A binder at this site faces a chemically mixed surface, where valine, methionine and phenylalanine side chains lie among lysines, glutamates and polar loop backbone. It has to cover nonpolar groups while supplying partners for any polar groups that it shields from water. The target is a DUF5067 domain-containing protein from Ligilactobacillus aviarius. Every structure and every effect on binding described here comes from computation, with no experimental measurement.

Target sequence: MKKSLIVSAGVLVGLTFGGYVGNTVVNQSIEARTTQKSTTRKITAKVGKKSMALTVNPKNIRVQKMTEPDGKEVQVLLIKGTFKNTGKGTDTPAVSFGAKQETGKGVWSHIATYVPYANQLTAEDENLNKRLNDELEPNASVDALLIYKLEGNGKFKIKSMFDGKGALTINVDKLIKNEQPQSSQSH

Starting minibinder, 65 residues: MTKIKRSVLELAEEYVKTGDYVAIIKPAKEPVPLGRVKALQLDEDTSIFIVDGYEITIRKKTEND

Predicted complex (target, then binder):
């Protein structure tokens, strides 16, 4: 073991994936209430006796601009999910899942979790983010906040770092459109 | 420097016990605040975690390992 492959960002290739961008604030009260349970997503990461399940309601996924200490603005994806230790022995949510984003047609860049700087998060979100580093006994669950720095508007995928089941695919372009018109700002 | 938590060491051990992976643990060069974790799936075969002052690399064996 002589070479360490310490972080290698993928190629950033700006390519539009013209996903449907609907103005969806209308009728949110009806559509959201009647069907959202069926849209909850679950992925599981397994290795040996360890197993971690992540459950995410799409309503708990958002984008947000953040300012870094040097004044640079970045766009982050925030995912509040429920992590359950479904394996044997203690386990930690933060080490179970990896992410990538489509940054060109057929080109995927691997995305590290974003470590927030001081004062970038509300106290509530900061606590949720820190829970990613909790130790969970078997069958214990915790709500926690994953944060990723976006490298564009392409599709975003979270999956097991282990051999596990499923992937959570997120349409970033739709999230940005929904935040831009009415809720967030920065225009 | 802090001690690496047992659950992370046990995770690395579970990977190694499959016979398909190697685990490399070394002091972290990148600062990550205590209580936080940076995690990266570098590619389909390699994951890197920075936690508790350590960098942990889990890499799938190749035919040359």
């Amino acid at each position: 073991m002589k070479k360490s492959l310490i972080v290698s960002a993928g190629v950033l290739v700006g390519l539009t994936f013209g996903g449907y961008v609907g103005n969806t604030v209308v009728n949110q009260s009806i559509e959201a209430r009647t069907t959202q349970k069926s849209t909850t997503r679950k992925i599981t990461a397994k290795v040996g006796k360890k197993s971690m399940a992540l459950t995410v309601n799409p309503k708990n996924i958002r984008v947000q601009k953040m300012t870094e200490p040097d004044g640079k603005e970045v766009q982050v994806l925030l995912i509040k999910g429920t992590f359950k230790n479904t394996g044997k022995g203690t386990d930690t949510p933060a080490v179970s899942f990896g992410a990538k984003q489509e940054t060109g047609k057929g080109v995927w860049s691997h995305i590290a979790t974003y470590v927030p700087y001081a004062n970038q998060l509300t106290a509530e979100d900061e606590n949720l983010n820190k829970r990613l580093n909790d130790e969970l006994e078997p069958n214990a669950s915790v709500d926690a906040l994953l944060i990723y720095k976006l490298e564009g508007n392409g599709k975003f995928k979270i999956k097991s770092m282990f051999d596990g089941k499923g992937a959570l695919t997120i349409n970033v372009d739709k999230l940005i459109k929904n935040e831009q018109p009415q809720s967030s700002q920065s225009h | 420097m802090t001690k690496i938590k047992r659950s992370v060491l046990e995770l690395a051990e579970e990977y190694v016990k499959t016979g398909d992976y190697v685990a490399i643990i070394k002091p972290a060069k990148e600062p990550v605040p205590l209580g936080r974790v940076k995690a990266l799936q570098l590619d389909e075969d390699t994951s890197i975690f920075i936690v508790d002052g350590y960098e942990i690399t889990i890499r799938k064996k190749t035919e040359n390992d």

Each variant is compared with the parent, meaning the best design up to that point. Mutations always refer to the binder, and target residues are identified as such.

The first variant, E44Q, neutralizes a loop glutamate that only grazes target K100. The modelled interface is essentially unchanged, and the starting design remains the parent. Q44 finds no lasting partner, and the charge it replaces appears to contribute little in this pose.

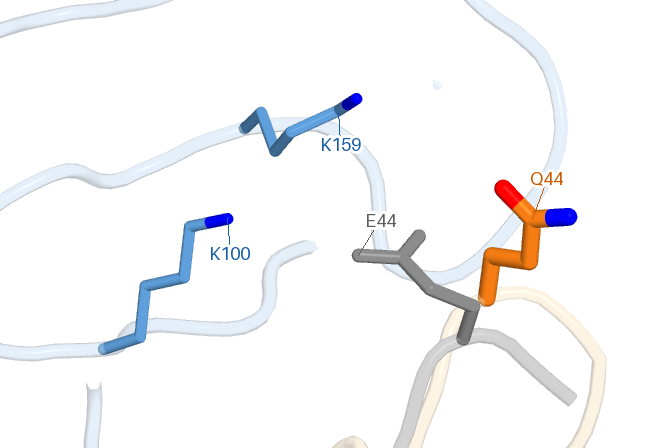
E44Q near target K100 and K159, with the old side chain in gray, the new one in orange and target residues in blue. In every panel, a dashed line is a polar contact in that particular model; the text goes by what most predictions agree on, which may be fewer bonds.

In S7Q/A39W/L42Q/V51I, the replaced serine of helix 1 lies against target T90, D91 and E135 and hydrogen-bonds to target T92. A39 in strand 2 forms backbone hydrogen bonds with target T113, while L42 and V51 merely brush target H110 and N133, respectively. The modelled interface deteriorates sharply. W39 keeps the backbone bonds and reaches target A94 and V95, and both glutamines find hydrogen-bond partners, but the binder shifts and its E10 loses a salt bridge to target K50. The bulky indole may displace the strand, although no single mutation can be blamed.

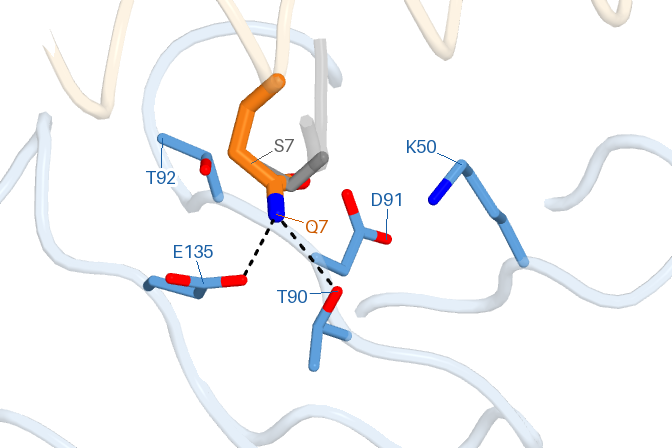
S7Q among target K50, T90, D91, T92 and E135.

K5Q/R6K/A39S/E55D combines a serine at position 39 with changes to three charged residues. In helix 1, K5 hydrogen-bonds to target N133 and rests against target E135, which R6 skims; E55 in strand 4 has no regular contact. The modelled interface holds level, and the parent is kept. Q5, K6 and D55 do not engage the target, whereas S39 preserves the backbone bonds to target T113. A small side chain seems acceptable there, and the K5 contacts look dispensable.

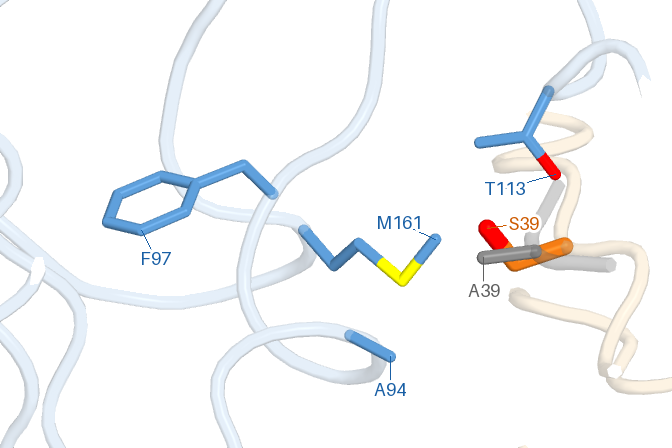
A39S beside target A94, F97, T113 and M161.

A39P changes only the alanine whose backbone pairs with target T113. A large deterioration of the modelled interface follows. P39 still touches that threonine, but the hydrogen bonds vanish and the pose moves. Proline has no amide hydrogen to donate and restricts backbone geometry, so broken main-chain pairing is the likely cause.

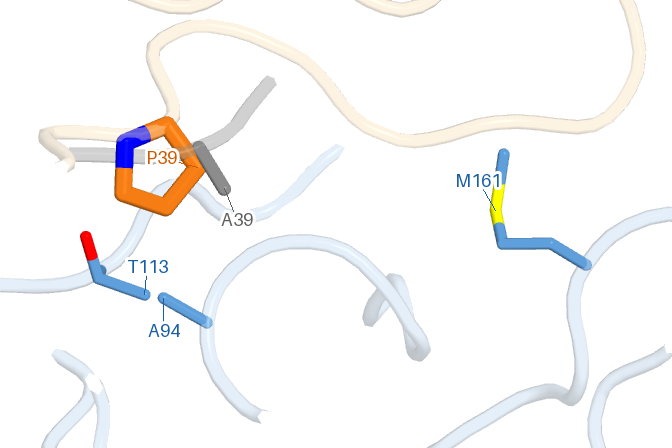
A39P with target A94, T113 and M161.

Of the residues replaced in R6H/Y15E/I48V/E55K, only Y15 in helix 1 makes substantial contact, lying against target V47 and F162. The modelled interface deteriorates greatly. None of the new side chains holds a contact, and the binder settles differently. Exchanging an aromatic ring for a carboxylate beside nonpolar target residues is the most plausible cost, though the variant does not isolate it.

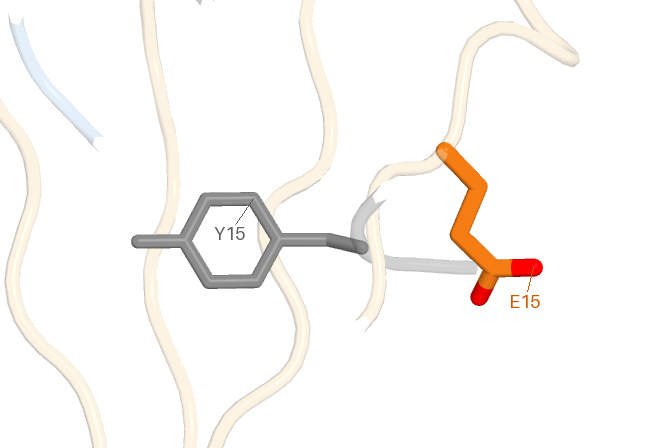
Y15E with the old binder superimposed on the new pose, and no target residue near enough to be drawn.

L40V shortens a strand 2 side chain that lies along target H110, I111 and A112. There is little change in the modelled interface, and the mutation is not retained. V40 touches only target A112, while binder S7 and Q41 gain hydrogen bonds to target E135 and the backbone of target F162, respectively. Either the reach of leucine matters little or these bonds offset its loss.

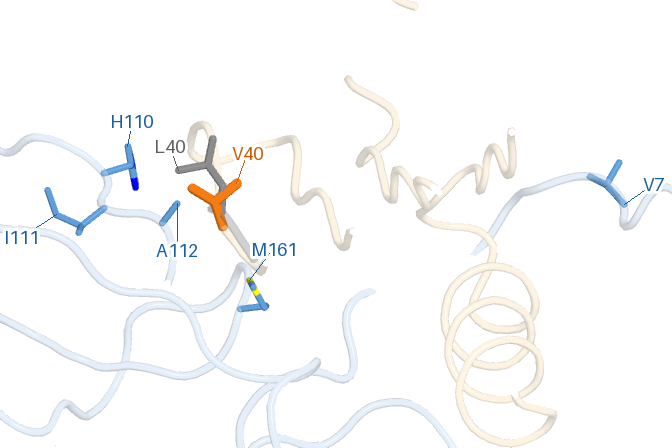
L40V near target V7, H110, I111, A112 and M161.

K5L/S7P/K38E/E55D alters the helix 1 residues facing target T92, N133 and E135, the noncontacting E55, and K38 in strand 2, which leans on target A112 and V115. Here the modelled interface deteriorates markedly. L5 and D55 have no steady partner, P7 retains only target T92, and E38 only target A112. Binder R36 also loses its salt bridge to target E126. Proline may disturb the helix and the charge reversal may unsettle the neighboring loop, but their effects cannot be separated.

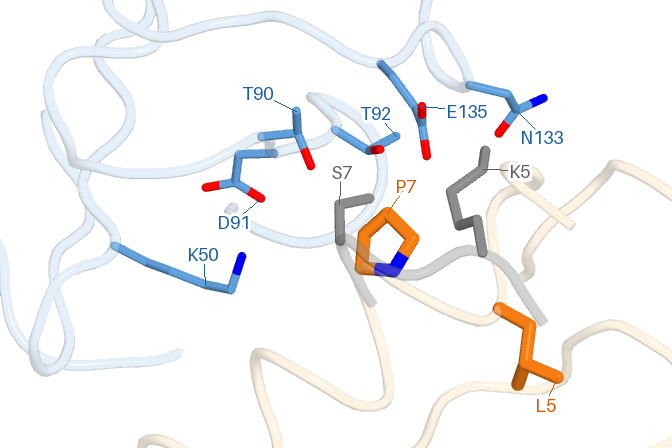
S7P and K5L with target K50, T90, D91, T92, N133 and E135.

The next variant is E14A/K26F/A39M/E55R. E14 in helix 1 contacts target V47 and K50 and hydrogen-bonds to the backbone of target K49, A39 pairs with target T113, and K26 and E55 lack stable contacts. The modelled interface deteriorates severely. The binder can no longer be placed reliably, so new contacts cannot be assigned. Loss of the E14 hydrogen bond and crowding at position 39 are both possible explanations.

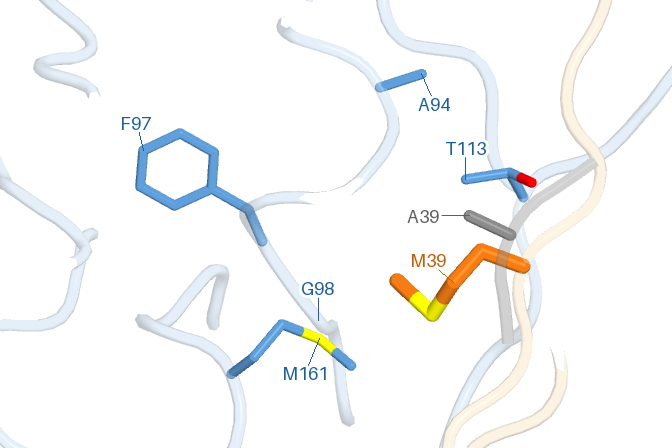
A39M with target A94, F97, G98, T113 and M161.

E14V/Y15F/A39K/L42M changes both helix 1 residues that meet target V47, together with the strand 2 alanine at target T113 and the leucine that grazes target H110. Deterioration of the modelled interface is again large, and no dependable pose emerges. Tryptophan, methionine and lysine at position 39 have each accompanied a steep decline, whereas serine has not. This suggests limited room, with the caveat that every large residue arrives alongside other mutations.

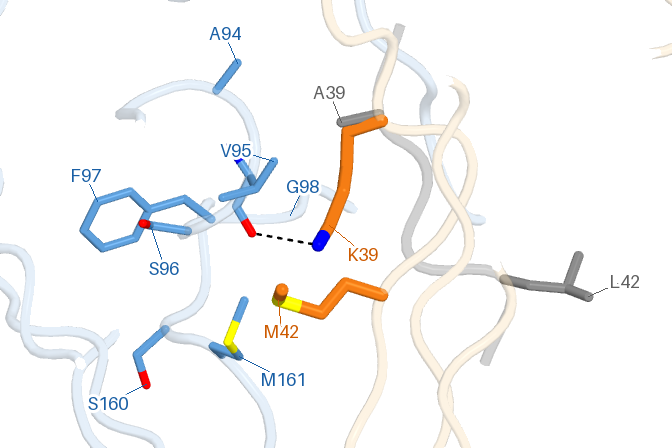
A39K and L42M near target A94 to G98, S160 and M161.

I48Y places an aromatic ring at a strand 3 position with no persistent target contact. The modelled interface stays much as it was, so the parent stands. Y48 also fails to engage the target, which probably explains why the added bulk is tolerated.

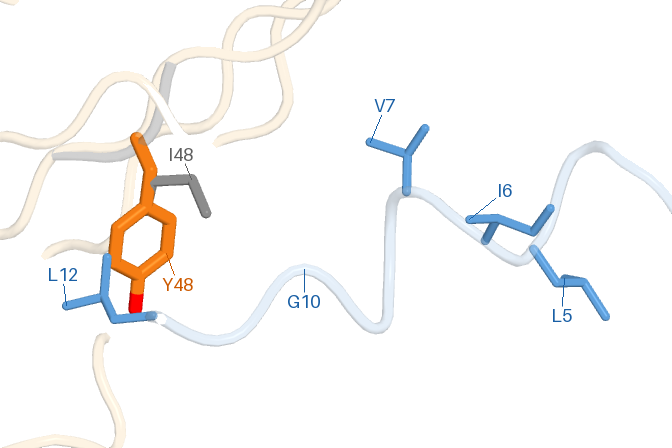
I48Y with target L5, I6, V7, G10 and L12.

T18S removes a methyl group from a helix 1 residue in marginal contact with target V47. The modelled interface improves, and this variant becomes the parent. S18 has no steady contact of its own. Elsewhere, the backbone of binder V37 gains a hydrogen bond to target N133 as K5 loses one to the same residue. The effect may be indirect, since the contacts at position 18 do not explain it.

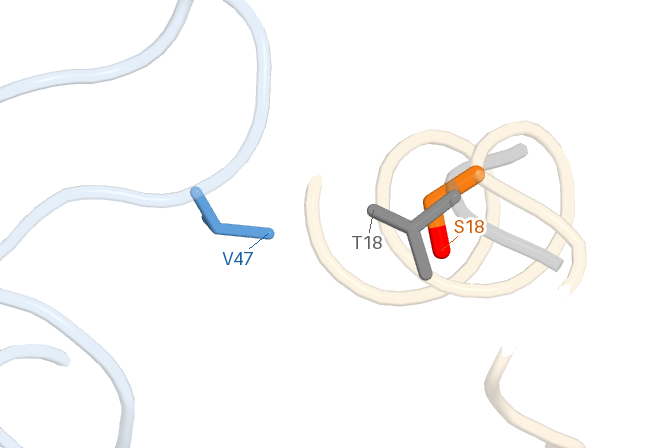
T18S next to target V47.

On this background, S7V replaces a serine that sits against target D91 and T92 and hydrogen-bonds to target E135. The result is a further improvement in the modelled interface, and S7V is carried forward with T18S. V7 meets target V95 and E135 in a shifted pose. Binder R6 now forms a salt bridge with target E135 and the G35 backbone bonds to target N133, while the E10 and R36 salt bridges are lost. Valine plausibly extends the nonpolar cover over target V95, though the rearrangement may contribute as well.

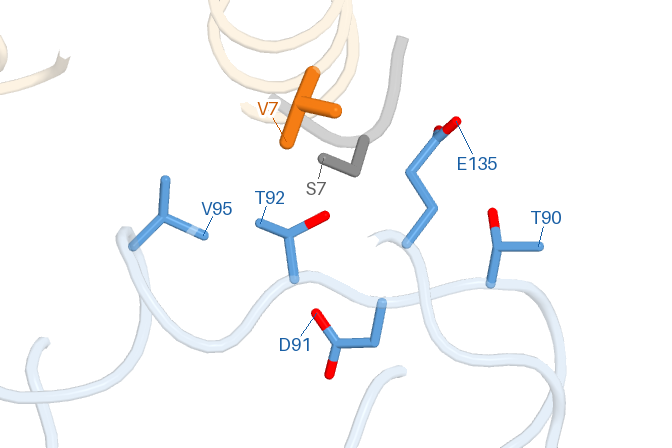
S7V among target T90, D91, T92, V95 and E135.

E44D shortens the loop glutamate, which in the current parent forms a salt bridge with target K159. The modelled interface is about the same, and glutamate stays. D44 makes the same bridge, suggesting that the loop and the flexible lysine accommodate either length.

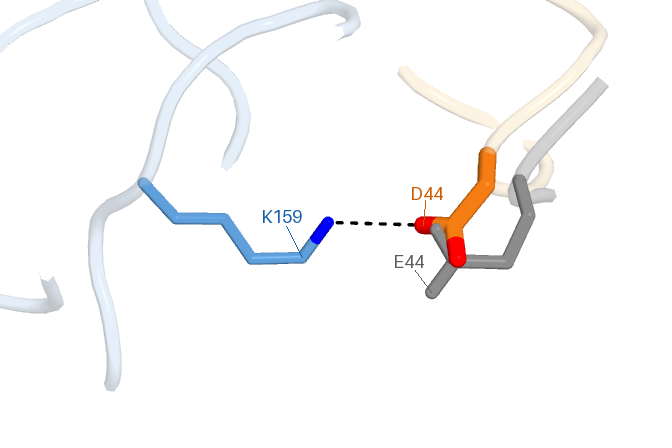
E44D and target K159, with the old binder superimposed on the new pose.

F49M replaces the strand 3 ring that spans target V95 and M161. The modelled interface deteriorates substantially. M49 reaches only target V95, binder V7 loses its hold on that residue, and binder E14 and Y15 lose hydrogen bonds to the target backbone at K49 and G48. Hydrophobicity alone seems insufficient: the broad, rigid ring probably fills this space in a way that also keeps helix 1 seated.

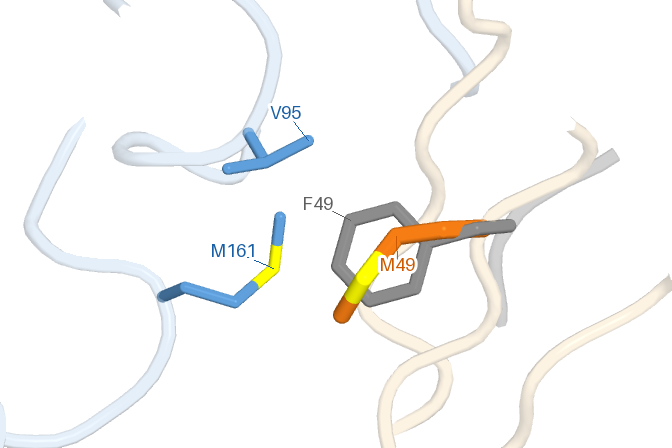
F49M with target V95 and M161.

In K5F/L42K/S47P/I56V, two of the replaced residues engage the target in the parent: L42 bonds through its backbone to target H110, and S47 in strand 3 lies against target M161 and F162. The modelled interface improves, and all four mutations pass into the parent. F5 and V56 make no lasting contact, K42 only skims target H110, and P47 keeps the partners of the serine. As the pose adjusts, binder Q41 trades a backbone hydrogen bond to target H110 for a side-chain one, and binder V7 and K26 reach target T92 and S4, respectively. Proline may suit its nonpolar neighbors better than serine does, but the gain belongs to the set as a whole.

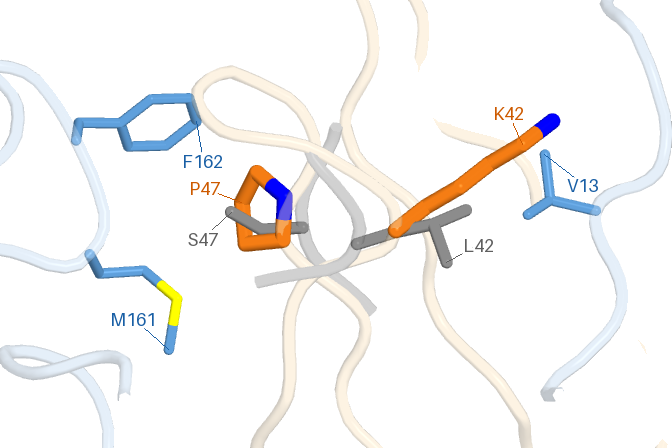
S47P and L42K near target V13, M161 and F162, with the old binder superimposed on the new pose.

R6K keeps the positive charge of the helix 1 residue that now pairs with target E135. The modelled interface deteriorates, and arginine is retained. K6 forms no stable contact, the pose shifts, and binder V7 also parts from target E135. The longer reach and forked guanidinium group of arginine probably sustain the salt bridge. The same mutation was tolerated within K5Q/R6K/A39S/E55D, where the parent had no such bridge to lose.

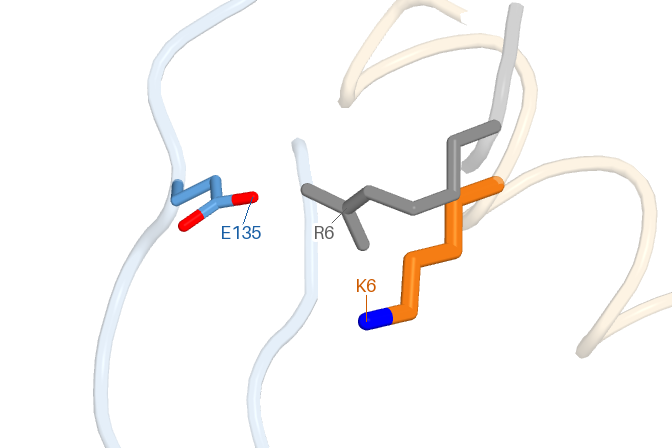
R6K beside target E135.

The best design overall is K5F/S7V/T18S/L42K/S47P/I56V. Its modelled interface is greatly improved over that of the starting design and is predicted with confidence.

Final sequence: MTKIFRVVLELAEEYVKSGDYVAIIKPAKEPVPLGRVKALQKDEDTPIFIVDGYEVTIRKKTEND

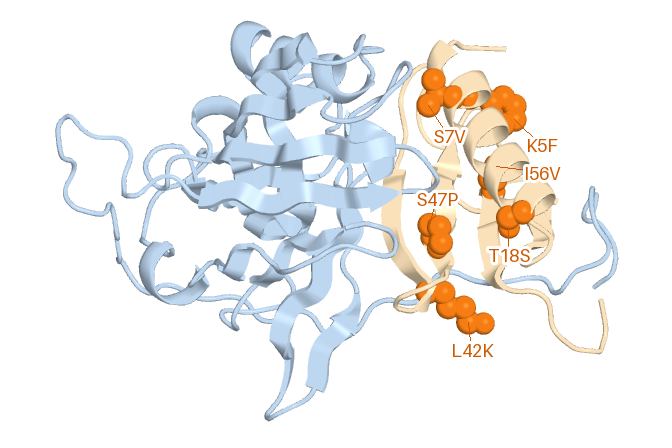
The final complex, with the target in pale blue, the binder in pale orange and side chains that differ from the start as orange spheres.

The predictions favor a binder that pairs its strand 2 backbone with target T113 and covers target V47, V95, M161 and F162 with nonpolar side chains. For the pairing, position 39 is best kept small and able to donate a backbone hydrogen bond, as alanine and serine are. For the cover, single mutations support phenylalanine at 49 and valine at 7, while the evidence for tyrosine at 15 and proline at 47 comes only from combined mutations. Around this core, the models favor arginine at 6 opposite target E135 and, less certainly, glutamate at 14 against the backbone of target K49. Serine at 18 is preferred to threonine for no clear structural reason, and positions 40, 44 and 48 tolerate the single changes tried. The predictions argue against proline at 39, methionine at 49 and lysine at 6 once the salt bridge has formed, and more tentatively against bulky residues at 39 or a negative charge at 15.